Side-chain recognition between a minibinder and YcfA

The target is the putative RNA binding protein YcfA (HicA-like mRNA interferase family) from Stella humosa.

Target sequence: MKKGRDIVAVLLAHGFVLVRQKGSHRQYRAEIKGALRLVTLSCADNDEPAPGTLAAIVRQSALDRALFR

Starting binder: GVELIAIEENGDYAIEIYKDDEIAYVIIRTNDKDIKEIVKKALKLAKEKGVVRENKDFFLFILLPDGKDIDIWIDKDDGSYTEEEIIEKVLSKL

Backbone model:
């Protein structure tokens, strides 16, 4: 996963929809495996995500970590 | 980057607390309709971890059992909000 836009592409491909944005933070929502999930993304489209950012997104989204390679 | 500060999860609810350089945020997913008690638990956990005393915006997001959600955003420049004030804002949005 090289840039924030790559994270967004995975989220959109799995049903996440942008529901709020404030400042540098975007919030995406989806139903995943029967449960509602919210992902808070602070990484800009052109920035490289920090390792902690990816881990948080995997946990928040409940998506397979492999999807964010 | 984003740091996971705390998590409390069971079959009835999940509370996750995160922070980054700009905000501290709490995500609550719950199957329990006793929203007031779950929010109190989350705010107590956030206070114990020190995130409410940081010079950051504070965001609380609650996913309700019926698929609705509540969001509370507290700007760091608006001053301190008490636990009671945050709970009142949540309840007003139910």
């Amino acid at each position: 996963m090289k840039k924030g836009r790559d994270i967004v592409a995975v989220l959109l491909a799995h049903g996440f929809v942008l529901v709020r944005q404030k400042g540098s933070h975007r919030q995406y929502r989806a139903e995943i495996k029967g449960a509602l999930r919210l992902v808070t993304l602070s990484c800009a489209d052109n920035d490289e995500p920090a390792p902690g950012t990816l881990a948080a997104i995997v946990r928040q989204s409940a998506l397979d970590r492999a999807l964010f390679r | 980057g984003v740091e996971l500060i705390a998590i409390e999860e069971n079959g009835d609810y999940a509370i996750e607390i995160y922070k980054d350089d700009e905000i501290a945020y709490v995500i609550i997913r719950t199957n329990d309709k006793d929203i007031k008690e779950i929010v109190k638990k989350a705010l107590k956990l956030a206070k114990e971890k020190g995130v409410v005393r940081e010079n950051k915006d504070f965001f609380l997001f609650i996913l309700l059992p019926d698929g609705k959600d509540i969001d509370i955003w507290i700007d760091k420049d608006d001053g301190s909000y008490t636990e009671e004030e945050i709970i009142e804002k949540v309840l007003s949005k139910l």

All structures and outcomes here are computed by comparing predicted interfaces, and none is measured.

The first step mutates the binder with I27F and D71K. Ile27 rests against the target's Gln60, and Asp71 forms a salt bridge with the target's Arg20. Compared with the starting design, the variant shows a large loss of predicted affinity and has no reliable pose. Lysine puts a positive charge where an arginine is paired with a negative one, a likely penalty, though the added bulk at position 27 may also matter. The starting binder remains the working design.

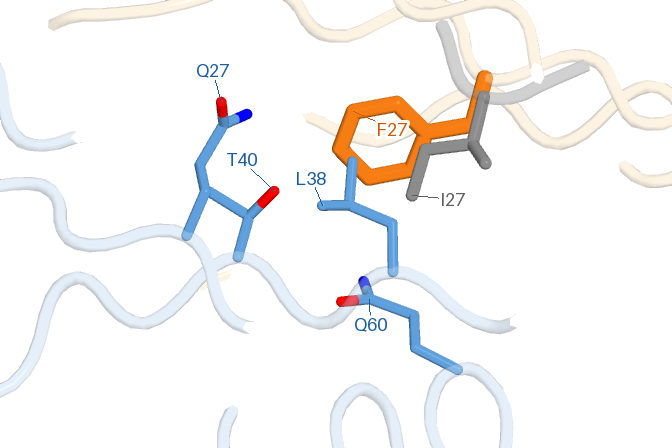
I27F, overlaid on the earlier design's pose near the target's Gln27, Leu38 and Gln60, with the old side chain gray, the new one orange and target residues blue. Each close-up shows one of several predicted models, with close polar atoms joined by dashes; some don't hold up in repeat predictions, and the text doesn't count them.

Next come Y18S and F59Y. The binder's Tyr18 lies against Ala56 and Gln60 in a target helix, while its Phe59 touches the target's Gln27. Applied to the working design, the pair is predicted to disfavor binding strongly, and is dropped. No convincing complex emerges. Serine is probably too small to cover the helix as the ring does, but the new hydroxyl at position 59 could share the blame.

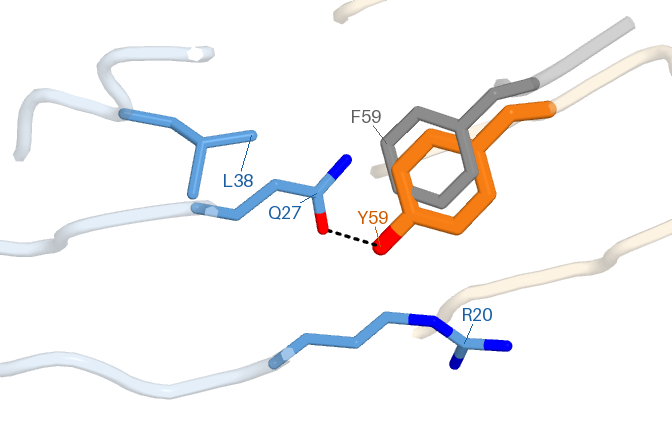
F59Y near the target's Arg20, Gln27 and Leu38.

F61Y and D71N alter the binder's Phe61, which contacts the target's Leu38, and Asp71, the partner of the target's Arg20. Under these mutations, modelled binding is much worse, with an uncertain pose, and neither is kept. Asparagine retains the shape of aspartate without its charge, so it cannot form the salt bridge. Tyrosine may also bring a hydroxyl into a nonpolar contact.

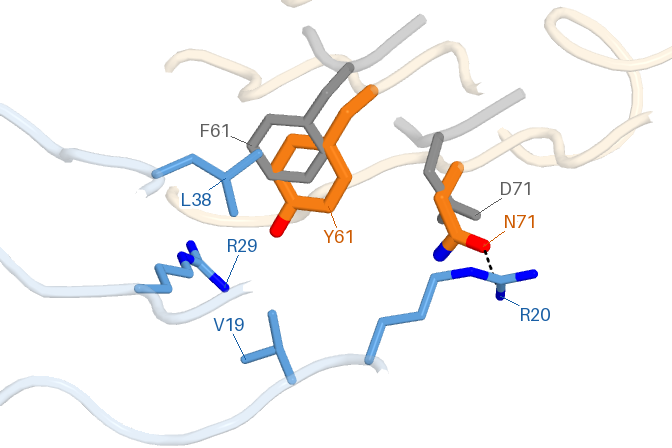
F61Y and D71N with the target's Arg20, Arg29 and Leu38.

I23L and L63I exchange isomers at two strand positions. The binder's Ile23 leans on the target's His25, and its Leu63 on the target's Leu36 and Arg37. If both are applied, binding is predicted to rise sharply, and this variant becomes the working design. Leu23 still meets His25, while Ile63 keeps Leu36 and leaves Arg37. The binder's Arg29 gains a hydrogen bond to the backbone of Leu36, although its Asp20 and Glu22 stop packing against His25 and its Ile27 parts from Gln60. Moving a branch point preserves hydrophobicity and may let the surfaces settle together better, but neither mutation can be credited alone.

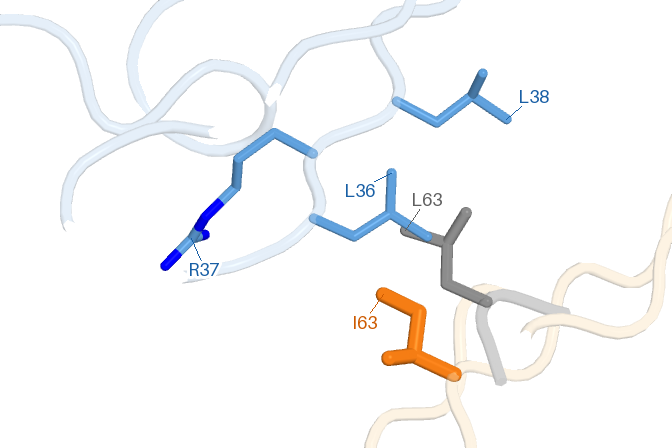
L63I beside the target's Leu36, Arg37 and Leu38.

The following step combines E22K and F61E. The binder's loop residue Glu22 hydrogen-bonds to the target's Ser24, and its Phe61 now sits against the target's Leu36 and Leu38. Relative to the working design, predicted affinity falls steeply, and the variant, which cannot be placed with confidence, is discarded. Burying a carboxylate against leucines is probably costly, and lysine cannot accept a hydrogen bond as glutamate can.

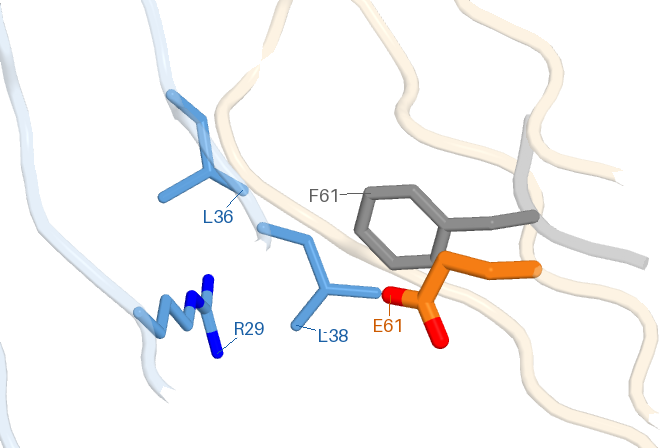
F61E near the target's Arg29, Leu36 and Leu38.

L4I and A6I lie in the binder's first strand, where Leu4 only grazes the target's Arg59 and Ala6 has no consistent target contact. Together they are computed to disfavor binding heavily, leaving no dependable pose, and are set aside. The original contacts do not explain so large an effect.

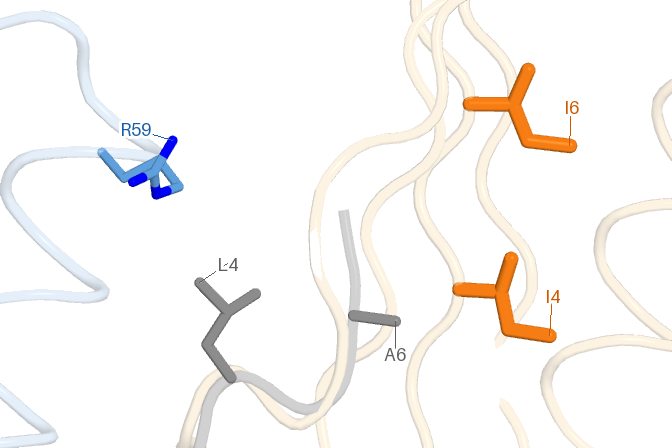
L4I and A6I, overlaid on the earlier design's pose, with the target's Arg59.

L4F revisits that marginal leucine, together with D75E at a binder loop aspartate that forms a salt bridge with the target's Lys22. Under this pair, predicted binding is worse, so the working design stands. Phe4 packs against Arg59, as does the binder's Tyr18, and Glu75 keeps the salt bridge while also lying against Lys22. The binder's Val2, however, loses the target's Thr53. That loss may contribute, and added contacts evidently need not make a better interface.

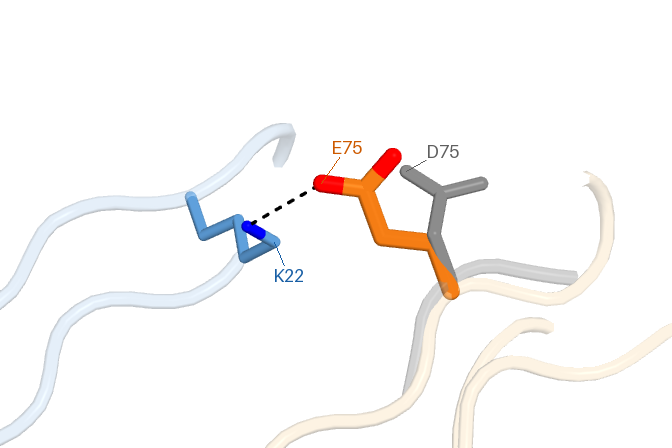
D75E with the target's Lys22.

L4I is then paired with L23E, replacing the binder leucines that brush the target's Arg59 and rest on its His25. With these in place, binding is expected to drop sharply, and both are rejected. Glu23 stays against His25 and forms a salt bridge with the target's Arg20, while Ile4 meets the target's Ala55 and Ala56. The binder's Glu9 pairs with Arg59, and its Val2 trades packing on Thr53 for backbone hydrogen bonds. Hydrogen bonds from the binder's Glu22 to Ser24 and Tyr25 to Gln60 disappear. The new polar contacts apparently fail to repay this rearrangement and the cost of stripping water from a glutamate.

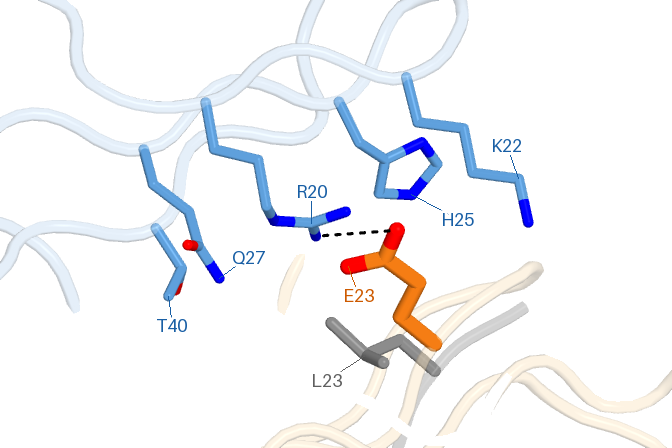
L23E among the target's Arg20, Lys22 and His25.

D20G and L23Q both concern the target's His25. The binder's Asp20 hydrogen-bonds to it and to the target's Ser42, while Leu23 supplies nonpolar contact. The variant shows far lower predicted affinity than the working design, has no well-defined pose, and is not retained. Glycine removes the hydrogen-bonding side chain and glutamine makes its neighbor polar, so His25 plausibly loses both kinds of support.

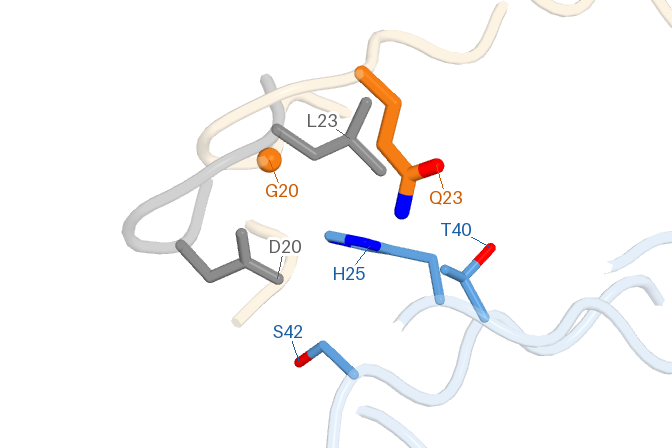
L23Q and D20G with the target's His25, Thr40 and Ser42.

I7E and R29E introduce acids into binder strands. Ile7 touches the target's Arg59, and the binder's Arg29 bonds to the backbone of the target's Leu36 while lying near the like-charged Arg37. Applied to the working design, they strongly disfavor modelled binding and are abandoned, with no credible complex found. Acids near target arginines look attractive, but glutamate cannot donate a hydrogen bond to a backbone carbonyl, and it also removes the hydrophobic side chain at position 7.

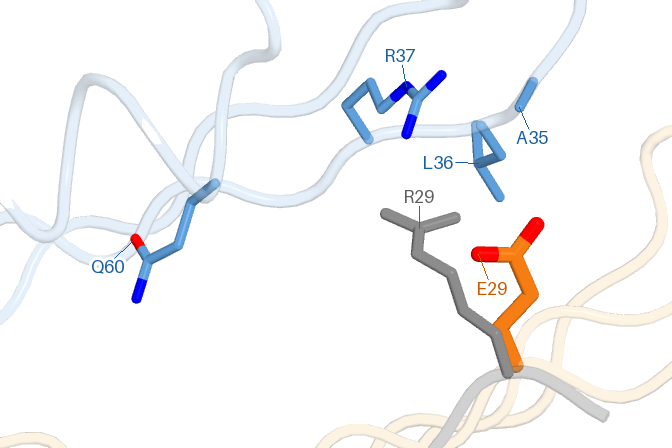
R29E near the target's Leu36, Arg37 and Gln60.

D20N and D71N convert binder acids to amides. Asp20 bonds to the target's His25 and Ser42, and Asp71 pairs with its Arg20. Under these mutations, predicted binding is far poorer and the pose is unresolved, so the aspartates stay. Since size hardly changes, charge or hydrogen-bond acceptance probably matters at one or both sites.

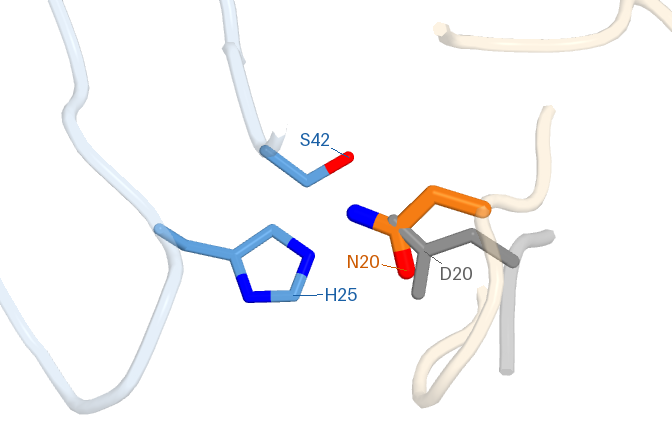
D20N, overlaid on the earlier design's pose, with the target's His25 and Ser42.

E16Y replaces a binder glutamate lying against the target's Arg59, and R29E again replaces the arginine bonded to the target's Leu36 backbone. If both are made, computed binding goes far down, with no trustworthy pose, and the working design is unchanged. The repeated loss with R29E casts suspicion on it, although removing negative charge beside Arg59 could hurt too.

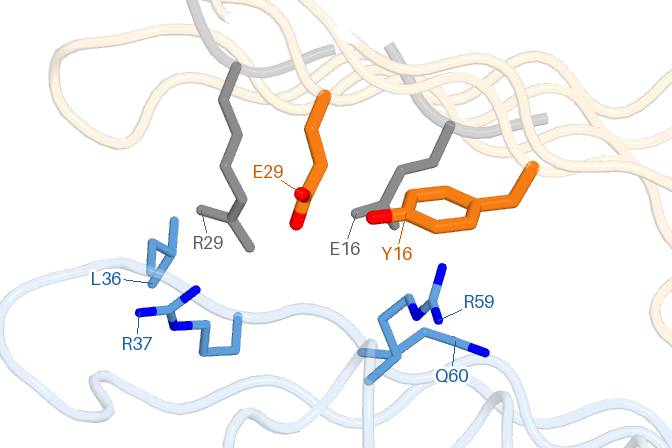
R29E and E16Y with the target's Leu36, Arg37 and Arg59.

V2K and D20H change the binder's Val2, which touches the target's Thr53, and Asp20, the partner of its His25 and Ser42. This variant has much weaker predicted affinity than the working design and is passed over, its placement being uncertain. Histidine, like glycine and asparagine, may be unable to stand in for the carboxylate. Lysine also adds positive charge toward an already basic target.

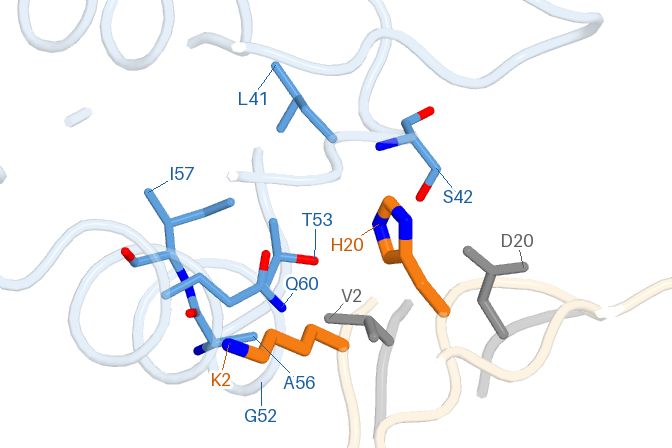
D20H and V2K, overlaid on the earlier design's pose, with the target's Ser42, Thr53 and Ala56.

E16Q and Y18E act where the binder's second strand meets the target helix, with Glu16 against Arg59 and Tyr18 against Ala56 and Gln60. The combination is predicted to be highly unfavorable and is not adopted. No settled pose results. Net charge is unchanged, which suggests that the location of the acid, or the broad surface of the ring, is what counts.

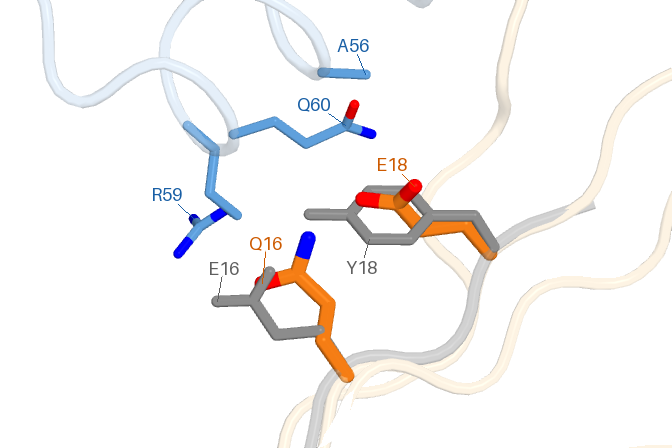
Y18E and E16Q with the target's Ala56, Arg59 and Gln60.

R29P and D32S replace the binder arginine that bonds to the target's Leu36 backbone and a loop aspartate with no regular target contact. Under them, modelled binding is much worse, and both are dropped. Neither new residue holds a contact with the target, though the binder's Val2 gains Ala56. As with glutamate, the lost hydrogen bond is a likely cause, and proline can additionally disrupt a strand.

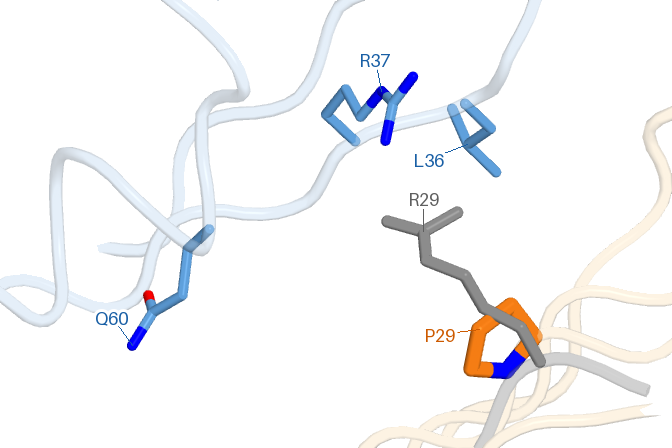
R29P near the target's Leu36, Arg37 and Gln60.

F59W and G67M enlarge the binder's Phe59, which lies on the target's Gln27 and Leu38, and Gly67, a loop residue scarcely reaching the target's Leu36. If both are applied, predicted binding goes up, and the variant becomes the working design. Trp59 packs against the target's Arg20 and Lys22. Met67 covers the target's Glu31, Ala35 and Leu36, and its backbone hydrogen-bonds to the target's Arg29. Within the binder, Phe61 shifts from Leu36 to Gln27, Ile27 regains Gln60, and Trp73 leaves Arg20. An indole suits long basic side chains and methionine adapts to uneven surfaces, so either or both may account for the gain.

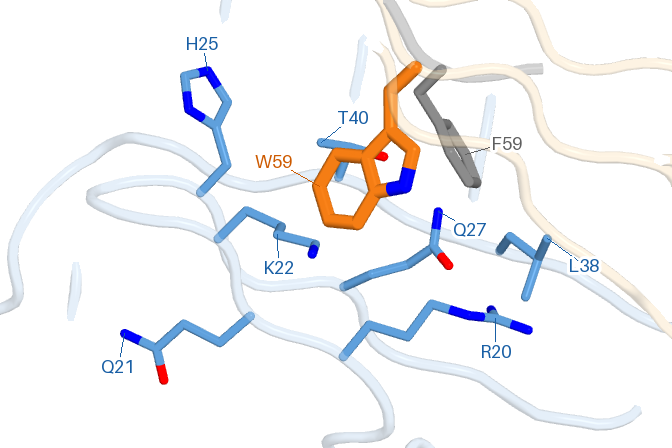
F59W with the target's Arg20, Lys22 and Gln27.

L23E and M67G replace the binder leucine on the target's His25 and the methionine spanning its Glu31, Ala35 and Leu36. In comparison with the working design, predicted affinity is greatly reduced, no reliable pose is found, and the pair is rejected. Earlier designs dock with Gly67, whereas every polar replacement of Leu23 accompanies a large loss. Glu23 is therefore the stronger suspect, though the lost methionine packing may add to it.

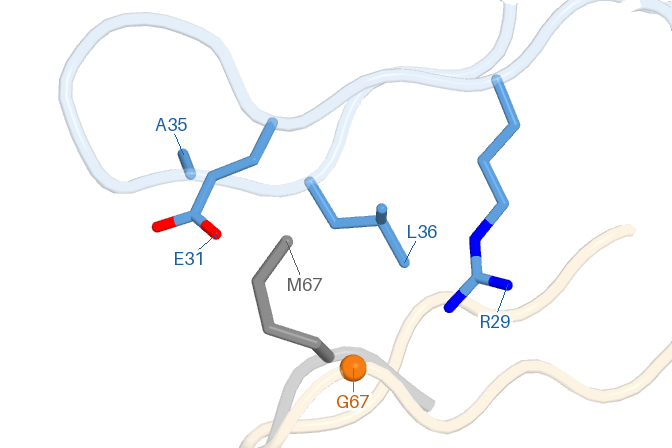
M67G with the target's Arg29, Glu31, Ala35 and Leu36.

The best design overall carries I23L, F59W, L63I and G67M. It has a confidently modelled interface and is predicted to bind far better than the starting binder.

Final binder: GVELIAIEENGDYAIEIYKDDELAYVIIRTNDKDIKEIVKKALKLAKEKGVVRENKDFWLFIILPDMKDIDIWIDKDDGSYTEEEIIEKVLSKL

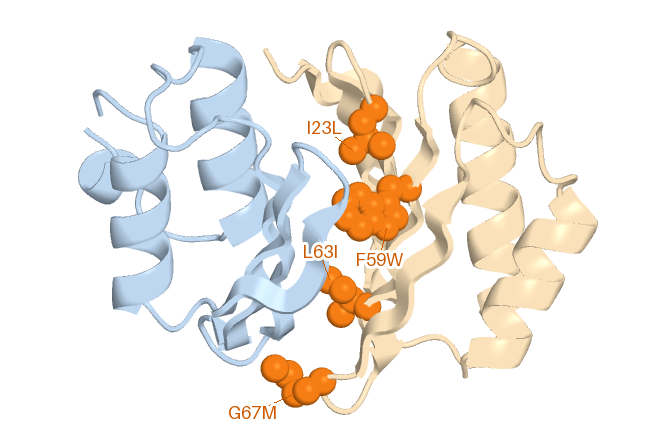
The final complex, with the target pale blue, the binder pale orange and side chains that differ from the start as orange spheres.

The predictions favor a binder that covers the target's strands with nonpolar side chains: Leu23 on His25, Phe61 and Ile63 around Leu38, Met67 over Ala35 and Leu36, and Trp59 and Trp73 against the Arg20 and Lys22 patch. On the target helix, they favor keeping the binder's Tyr18, Tyr25 and Ile27 around Gln60, Val2 at Thr53 and Ala56, and Ile7 and Glu16 at Arg59.

The favored polar contacts are specific. The binder's Asp20 serves His25 and Ser42, its Glu22 serves Ser24, and its Asp69 and Asp71 pair with Arg20, with Asp69 also reaching the target's Arg29. The binder's own Arg29 donates a hydrogen bond to the target backbone despite a like charge nearby. Because mutations come in pairs, these individual preferences remain inferences. Taken together, the predictions argue against neutralizing or reversing the interface acids, replacing the binder's Arg29, or trading nonpolar packing for charge simply because the target is basic.